Nanobody side chains at the surface of Giardia Pcc1

The target is the transcription factor Pcc1 from Giardia intestinalis. Its binding site spans two helical stretches and the loops that follow them, mixing hydrophobic side chains with polar and charged ones.

Target sequence: MSSGKHFSGALTLALSSSEEVDVLVKSLQGGVSLDAADTVTFSVEDTTVTVLIRASTLKQLRKMYGSYCEAADLVLETISRLGKTTIKN

Starting nanobody: QVQLVESGGGLVQAGGSLRLSCAASGSIFGVLLAGWYRQAPGKQRELVATILPFDYILYADSVKGRFTISRDNAKNTVYLQMNSLKPEDTAVYYCRHVGLKDFGFSQYWGQGTQVTVSS

Here is the predicted structure of the unmutated complex.
């Protein structure tokens, strides 16, 4: 059992379309590999995404929060720059 | 330590084709993005094609219909098939891999491979 301490942070992202939401959530979910102490969960309301990050230490929370901020920034910038053609290989 | 190695560049006549490869020399877990950028002389580096998770593929408008990005996860290799090449495609092409796994965000760039398209 984990200690009683839990630390959390959230990214709240108001996006412009359901397509942007779908791409972002699916992209970030691919990086999630959970242990019992640390979790990342996603919720969507309209076109607002909340990424809830839970960690057993503040150092881990900071690292996870920073990583997900960087990843979200990259995904959203990529969508903005390229427009869209989705091609499965 | 991961290193990316591009290959497949060269000189080709307009209308021709080239296939670029980008092989990773180590394990990249949690690949968030694999993609190709290019930089022509005197210009800023621009994103050309990218693969996001679940095969979400995006292309710059200037290459749509002519370039195809793909990957072979077993070989940790990303490809760019470039067809109907034009002189304006002349640039150094760089591959990029970005990983997101649990507690880490990592970025890697290749050294670049020259593509020259003669008219």
């Amino acid at each position: 059992m984990s200690s009683g301490k839990h630390f959390s942070g959230a990214l709240t992202l108001a996006l412009s379309s359901s397509e942007e939401v779908d791409v972002l959530v699916k992209s970030l979910q691919g990086g999630v590999s959970l242990d019992a102490a640390d979790t990342v969960t996603f919720s969507v309301e309209d076109t607002t995404v909340t990424v809830l990050i839970r960690a057993s230490t503040l150092k881990q929370l900071r690292k996870m929060y920073g990583s997900y901020c960087e990843a979200a920034d990259l995904v959203l910038e990529t969508i903005s720059r390229l427009g869209k053609t989705t091609i499965k290989n | 330590q991961v290193q990316l190695v591009e290959s497949g560049g060269g000189l080709v006549q307009a209308g021709g084709s080239l296939r670029l490869s980008c092989a990773a020399s180590g394990s990249i877990f949690g690949v968030l993005l694999a993609g190709w950028y290019r930089q022509a002389p005197g210009k800023q580096r621009e994103l050309v094609a990218t693969i996001l998770p679940f095969d979400y593929i995006l292309y710059a408008d200037s290459v749509k219909g002519r370039f195809t990005i793909s990957r072979d996860n077993a070989k940790n290799t990303v490809y760019l098939q470039m067809n109907s090449l034009k002189p304006e495609d002349t640039a150094v092409y760089y591959c990029r891999h970005v990983g997101l796994k649990d507690f880490g965000f990592s970025q890697y760039w290749g050294q670049g491979t020259q593509v020259t398209v003669s008219s």

Residues are numbered sequentially along each chain, not by an antibody scheme. Every structure and binding outcome here is computed, not measured. Each variant is compared with the parent sequence, the best design so far, and all swaps are in the binder.

Is binding enhanced by the variant with Ile57 to Pro, Phe103 to Gln and Phe105 to Tyr?

Result: No, predicted binding is greatly diminished. In the parent's CDR3, Phe103 rests on target Gln60, Lys63 and Met64, and Phe105 on target Ser67, Glu70 and Ala71. The variant docks differently: Gln103 and Pro57 find no lasting partner, and Tyr105 meets target Leu74 instead. Both rings become more polar or disappear, which may unseat the loop, though the proline could also contribute.

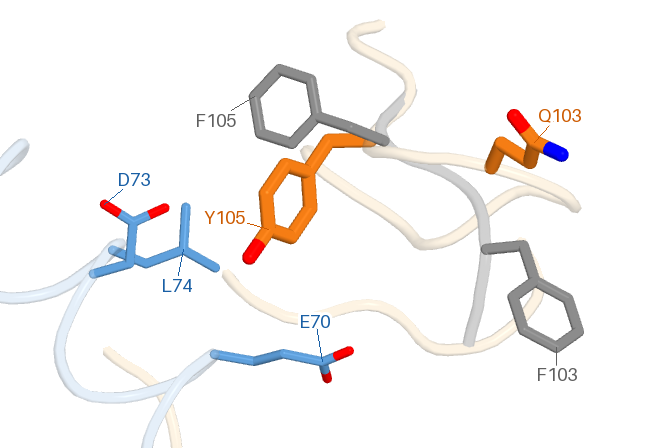
Phe105 to Tyr and Phe103 to Gln near target Glu70, Asp73 and Leu74, with the old binder laid onto the new pose, old side chains gray, new ones orange and target residues blue. Dashes in these pictures mark polar contacts in a single prediction; the discussion ignores those that don't recur across predictions.

How does binding shift, if at all, with Arg96 to Leu and Leu100 to Gly?

Result: It shifts downward in the prediction. Leu100 nestles among target Leu28, Gly31, Ser67, Tyr68 and Ala71, whereas glycine offers only a backbone hydrogen bond to Gly31. Binder Phe105 moves into part of the vacancy, and binder Asp102 loses its hydrogen bonds to the target backbone. Removing a hydrophobic side chain from CDR3 is a plausible cost, although Arg96 also gives up a light touch on target Leu74.

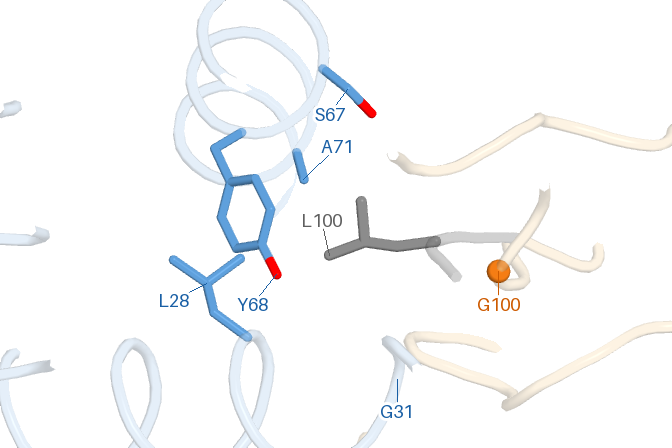
Leu100 to Gly, with target Leu28, Gly31, Ser67, Tyr68 and Ala71.

Does the variant with Tyr59 to Trp and Phe103 to Tyr hold onto the target as well as before?

Result: No, it is predicted to hold less well. Tyr103 adds a hydrogen bond to target Asp38 and keeps Gln60 and Met64, but leaves Lys63. Position 59 only grazes the target with either ring. These contacts do not explain the decline.

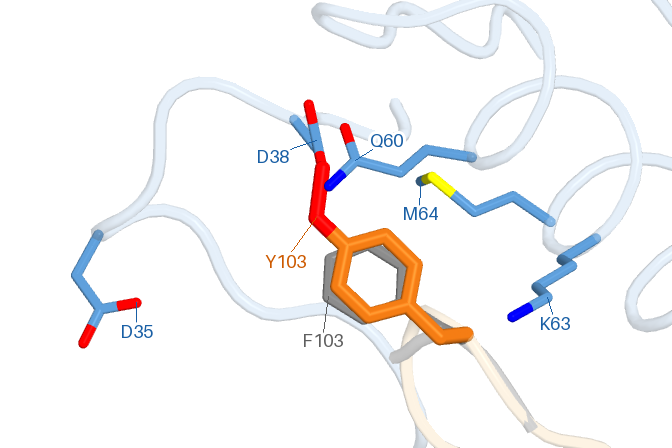
Phe103 to Tyr, with target Asp35, Asp38, Gln60, Lys63 and Met64.

Does the variant with Phe103 to Leu and Phe105 to Gly lose or gain affinity?

Result: It loses a great deal of predicted affinity. No reliable docking emerges, so its contacts cannot be read. Both rings that lie along the target helix from Gln60 to Ala71 are gone, suggesting that CDR3 needs their broad surfaces.

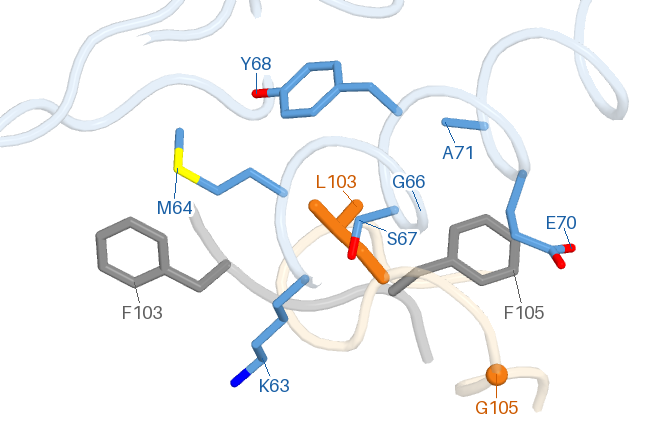
Phe103 to Leu and Phe105 to Gly, laid onto the parent's pose near target Lys63, Met64, Ser67, Glu70 and Ala71.

Would Ile57 to Val, Leu58 to Asn, Phe103 to Trp and Phe105 to Leu disrupt binding?

Result: Yes, modelled binding weakens. In CDR2, Leu58 covers target Thr78, Ile79 and Leu82, while polar Asn58 keeps only Thr78. Trp103 loses target Lys63, and Leu105 loses target Ala71. Val57 settles against target Thr86 and new hydrogen bonds reach target Ser67 and Glu70, but binder Asp102 loses its own. Thinner hydrophobic coverage may outweigh the gains.

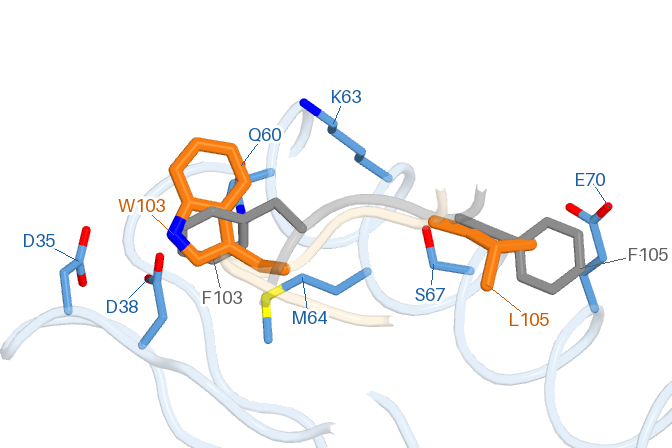
Phe103 to Trp and Phe105 to Leu, with target Gln60, Lys63, Met64, Ser67 and Glu70.

Is binding enhanced by Leu52 to Ser, Pro53 to Ile, Asp55 to Asn and Gly104 to Asp?

Result: No, computed binding is diminished. Pro53 sits on target Ser27, but Ile53 moves to Gly30. Ser52 gives up faint contacts with target Val23 and Val75, Asn55 lets go of target Lys88, and Asp104 only skims the surface. CDR2 seems to loosen, perhaps partly because proline no longer constrains its backbone.

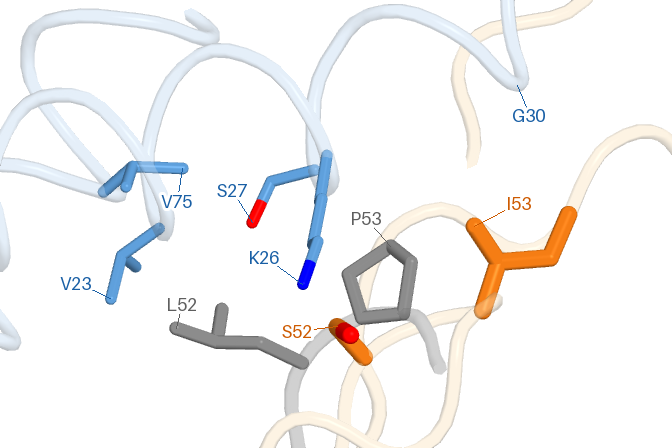
Pro53 to Ile and Leu52 to Ser, with target Val23, Lys26, Ser27, Gly30 and Val75.

How does binding shift with Leu32 to Phe, Gly99 to Tyr, Leu100 to Ile and Phe103 to Tyr?

Result: Predicted binding shifts upward, and this variant becomes the parent sequence. In CDR1, Phe32 keeps target Ala71 and Val75 and trades Ser27 for Gly31 and Leu74, a wider hydrophobic footprint. Ile100 leaves the hollow that leucine filled and leans on target Val32. Tyr103 contacts target Val32, Lys63, Met64 and Ser67, with a backbone hydrogen bond to Ser67, while Tyr99 has no regular partner. Tyr103 also appears in an earlier weaker variant, so the gain belongs to the combination.

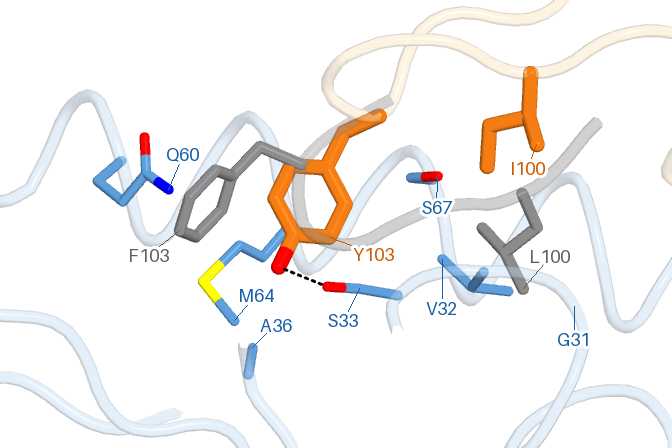
Phe103 to Tyr and Leu100 to Ile, with target Gly31, Val32, Gln60, Met64 and Ser67.

Does the variant with Thr50 to Asp, Pro53 to Val, Tyr56 to Arg and Ile57 to Met hold on as well as its parent?

Result: No, its predicted hold is far weaker. Arg56 forms a salt bridge with target Glu19 but loses the tyrosine's contact with Ile87, and Met57 releases target Lys88. Val53 retains the proline's partners. Asp50 stays against target Thr78, where burying a charge may be costly. A new salt bridge is evidently no guarantee of improvement.

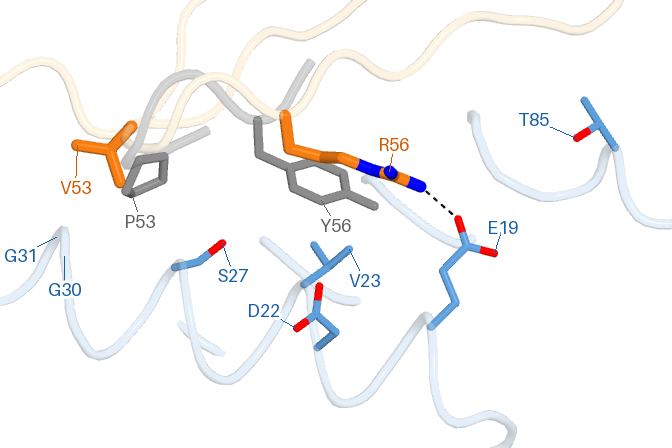
Tyr56 to Arg and Pro53 to Val, with target Glu19, Val23, Ser27, Gly30 and Gly31.

Do Asp55 to Glu and Ile57 to Thr bring a loss or a gain of affinity?

Result: Neither, as predicted affinity stays about level, and the parent is kept. Asp55 brushes target Lys88 and Asn89, and Ile57 lies against Lys88. Neither replacement maintains a contact, so these ties to the target's tail appear dispensable.

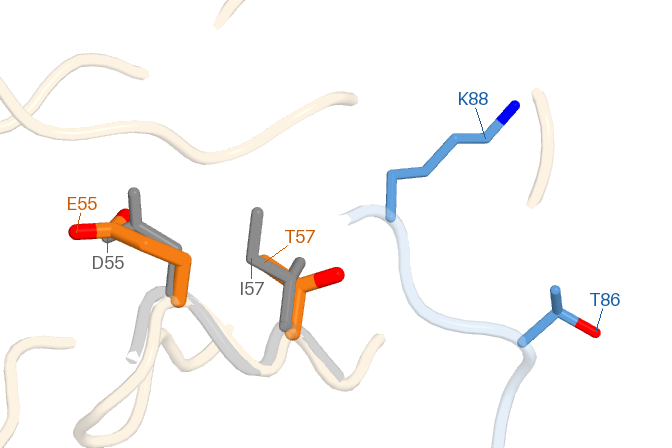
Ile57 to Thr and Asp55 to Glu, with target Thr86 and Lys88.

Would Phe32 to Ile, Ile57 to Thr, Leu58 to Ile and Tyr103 to Phe disrupt binding?

Result: Yes, modelled binding is severely disrupted. Ile32 keeps only target Ala71, abandoning Gly31, Leu74 and Val75. Phe103 retains target Met64 and meets Asp38, but loses Val32 and Lys63. Ile58 still covers target Ile79 and Leu82, and Thr57 has already been tolerated, so suspicion falls on positions 32 and 103.

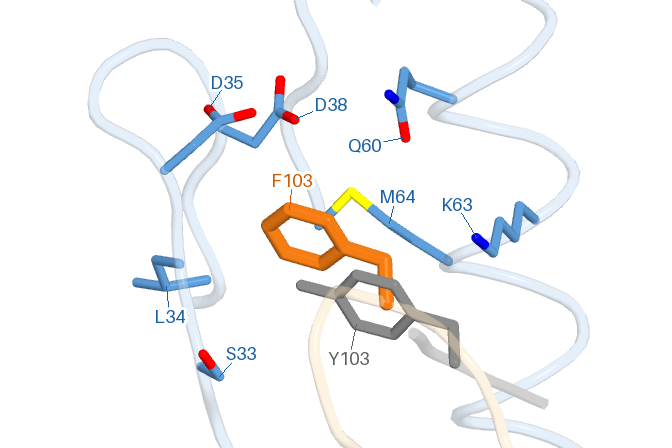
Tyr103 to Phe, with target Asp35, Asp38, Lys63 and Met64.

Is binding enhanced by Phe29 to Gly, Tyr56 to Ile and Gly104 to Leu?

Result: Yes, computed binding is enhanced, and all these swaps pass into the new parent sequence. Tyr56 touches target Val23 and Ile87, while Ile56 lies against Val23 and Lys26, where a compact hydrophobic group may fit well. Positions 29 and 104 have no persistent partner before or after, though they could alter loop shape. The contacts do not settle which swap helps.

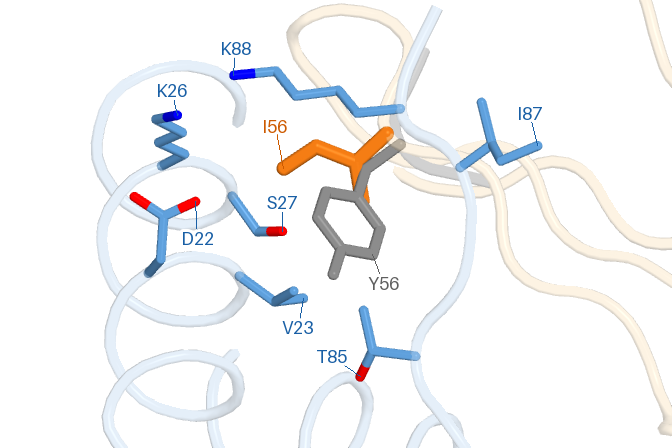
Tyr56 to Ile, with target Val23, Lys26 and Ile87.

How does binding shift with Phe54 to Gly, Ile56 to Tyr, Ile57 to Lys and Tyr103 to Phe?

Result: The predicted shift is downward. In this parent, Tyr103 hydrogen-bonds to target Asp38 and the backbone of Asp35. Phenylalanine lacks the hydroxyl and loses both bonds, a plausible cost. Gly54 also leaves target Lys26, Gln29 and Gly30. Tyr56 gains a hydrogen bond to target Asp22, and Lys57 keeps the contact with target Asn89, but the whole set still falls short.

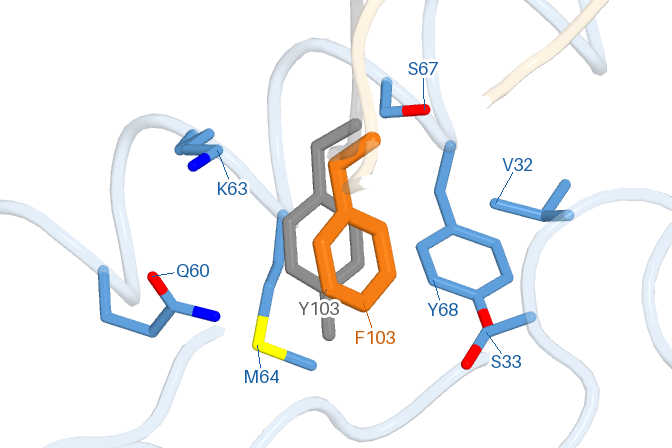
Tyr103 to Phe, with target Val32, Ser33, Lys63, Met64 and Ser67.

Does the variant with Tyr103 to Asn and Phe105 to Leu hold on as well as before?

Result: No, it holds less well in the model. Asn103 stays near target Lys63, Met64 and Ser67, but loses Val32, Leu34 and the tyrosine's hydrogen bonds. Leu105 keeps target Glu70 and drops Ser67 and Ala71. The smaller side chains seem unable to span what the rings cover.

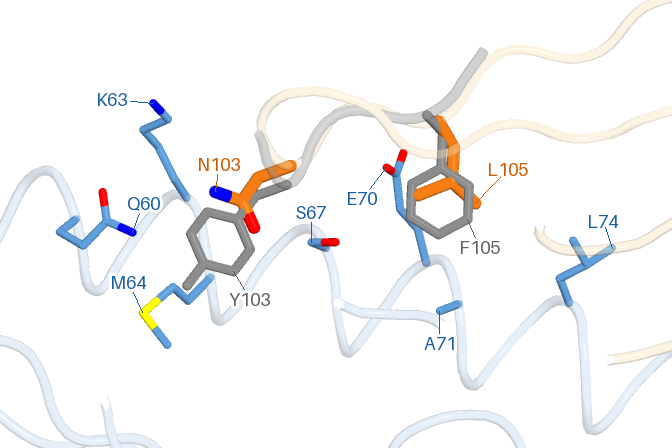
Tyr103 to Asn and Phe105 to Leu, with target Lys63, Met64, Ser67, Glu70 and Ala71.

Does the variant with Phe54 to Lys and Leu58 to Ile lose or gain affinity?

Result: The prediction shows neither gain nor loss, so the parent stands. Lys54 keeps target Lys26 and Gly30 while dropping Gln29. Ile58 keeps target Leu82 and Thr85 while dropping Ile79. Position 54 apparently needs no ring, and position 58 accepts a similar hydrophobic side chain.

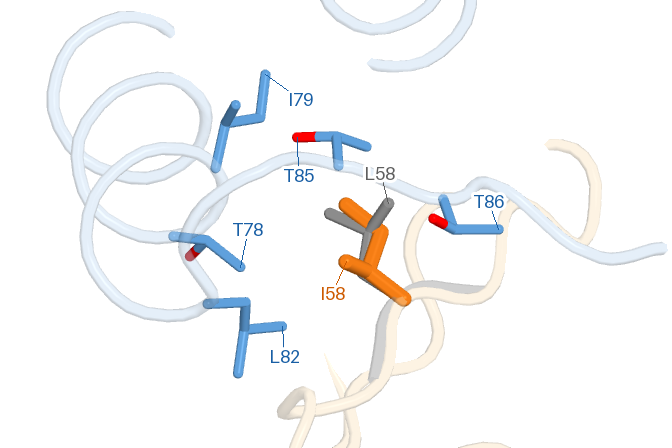
Leu58 to Ile, with target Thr78, Ile79, Leu82 and Thr85.

Would Phe54 to Ser, Ile57 to Leu and Gln107 to Ser disrupt binding?

Result: No, predicted binding looks undisturbed, and the parent is again retained. Ser54 loses target Gln29 and Gly30 but stays on Lys26 and hydrogen-bonds to its backbone, which may compensate. Leu57 releases target Asn89, and position 107 stays clear of the interface.

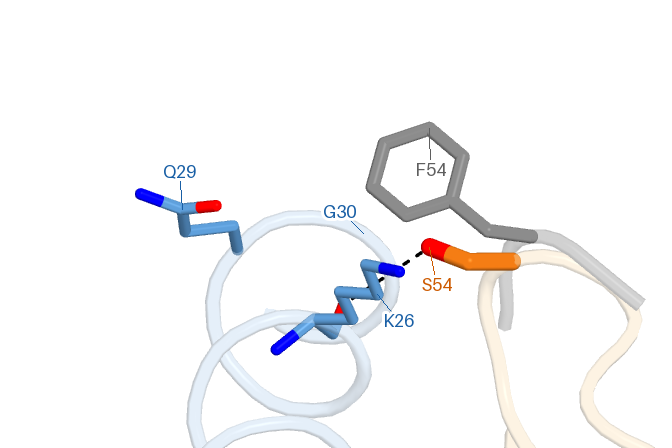
Phe54 to Ser, with target Lys26, Gln29 and Gly30.

Is binding enhanced by Phe32 to Pro and Phe54 to Pro?

Result: No, modelled binding is sharply diminished. Pro32 loses the whole patch of target Gly31, Ala71, Leu74 and Val75, and Pro54 keeps only target Lys26. Binder Pro53 also slips off target Ser27. Since position 54 can do without its ring, losing Phe32 is the likelier cause, though either proline could distort its loop.

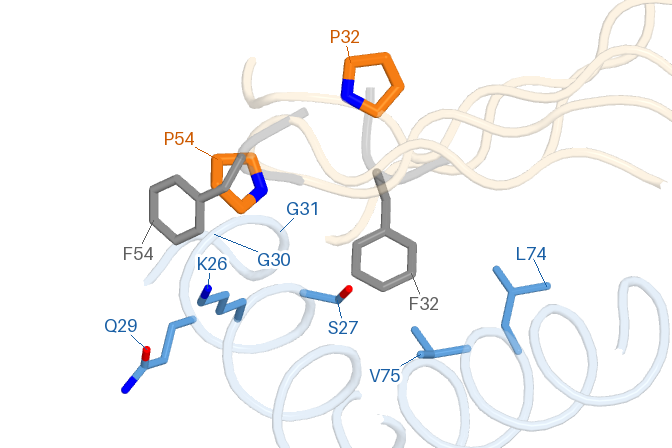
Phe54 to Pro and Phe32 to Pro, with target Lys26, Ser27, Gly31, Leu74 and Val75.

How does binding shift with Gly30 to Asp and Phe54 to Ala?

Result: It shifts upward in the prediction, and both swaps are kept. Ala54 merely brushes target Lys26, and Asp30, whose predecessor has no partner, lightly touches target Ser33. Elsewhere, binder Leu52 gains target Thr78, and framework Lys64 meets target Thr85 and hydrogen-bonds to the backbone of Lys84. Binder Leu33 and Val98 leave target Leu74. The benefit may come from a small resettling of the binder, since the swapped residues touch so little.

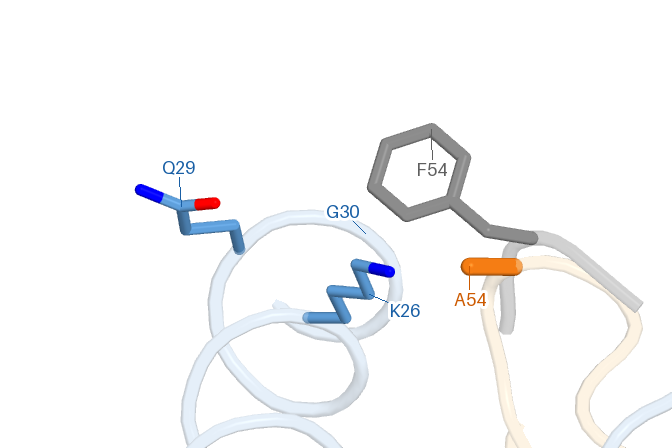
Phe54 to Ala, with target Lys26, Gln29 and Gly30.

This variant is the best design overall, with a confidently modelled interface and far better predicted binding than the start.

Final nanobody: QVQLVESGGGLVQAGGSLRLSCAASGSIGDVFLAGWYRQAPGKQRELVATILPADIILYADSVKGRFTISRDNAKNTVYLQMNSLKPEDTAVYYCRHVYIKDYLFSQYWGQGTQVTVSS

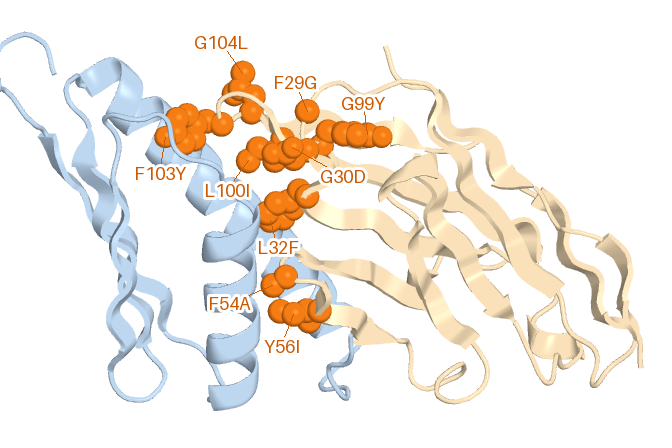
The whole final complex, with the target pale blue, the binder pale orange and side chains that differ from the start as orange spheres.

The predictions favor aromatic side chains along the target's helix from Lys63 to Val75. Binder Phe32 covers target Ala71, Leu74 and Val75, and Phe105 lies on target Ser67, Glu70, Ala71 and Leu74. Tyr103 combines a ring against target Val32, Leu34 and Met64 with hydrogen bonds to Asp35 and Asp38. Nearby, binder Ile100 rests on target Val32, and Asp102 forms a salt bridge with target Lys63, although it sits close to the like-charged Asp35.

Around CDR2, the predictions favor compact, mostly hydrophobic residues: Leu or Ile at 58 for target Leu82, Ile56 for target Val23, Pro53 for target Ser27, and Leu47, Thr50 and Leu52 around target Thr78. Positions 55 and 57 allow some variation, and position 54 accepts Ala, Ser or Lys.

The changes to avoid, judging by the predictions, are replacing the final aromatic residues at 32, 103 or 105, stripping position 100 to glycine, adding prolines to the loops, and putting Asp at 50 or Asn at 58. Because every swap is made alongside others, these preferences are inferences from combinations.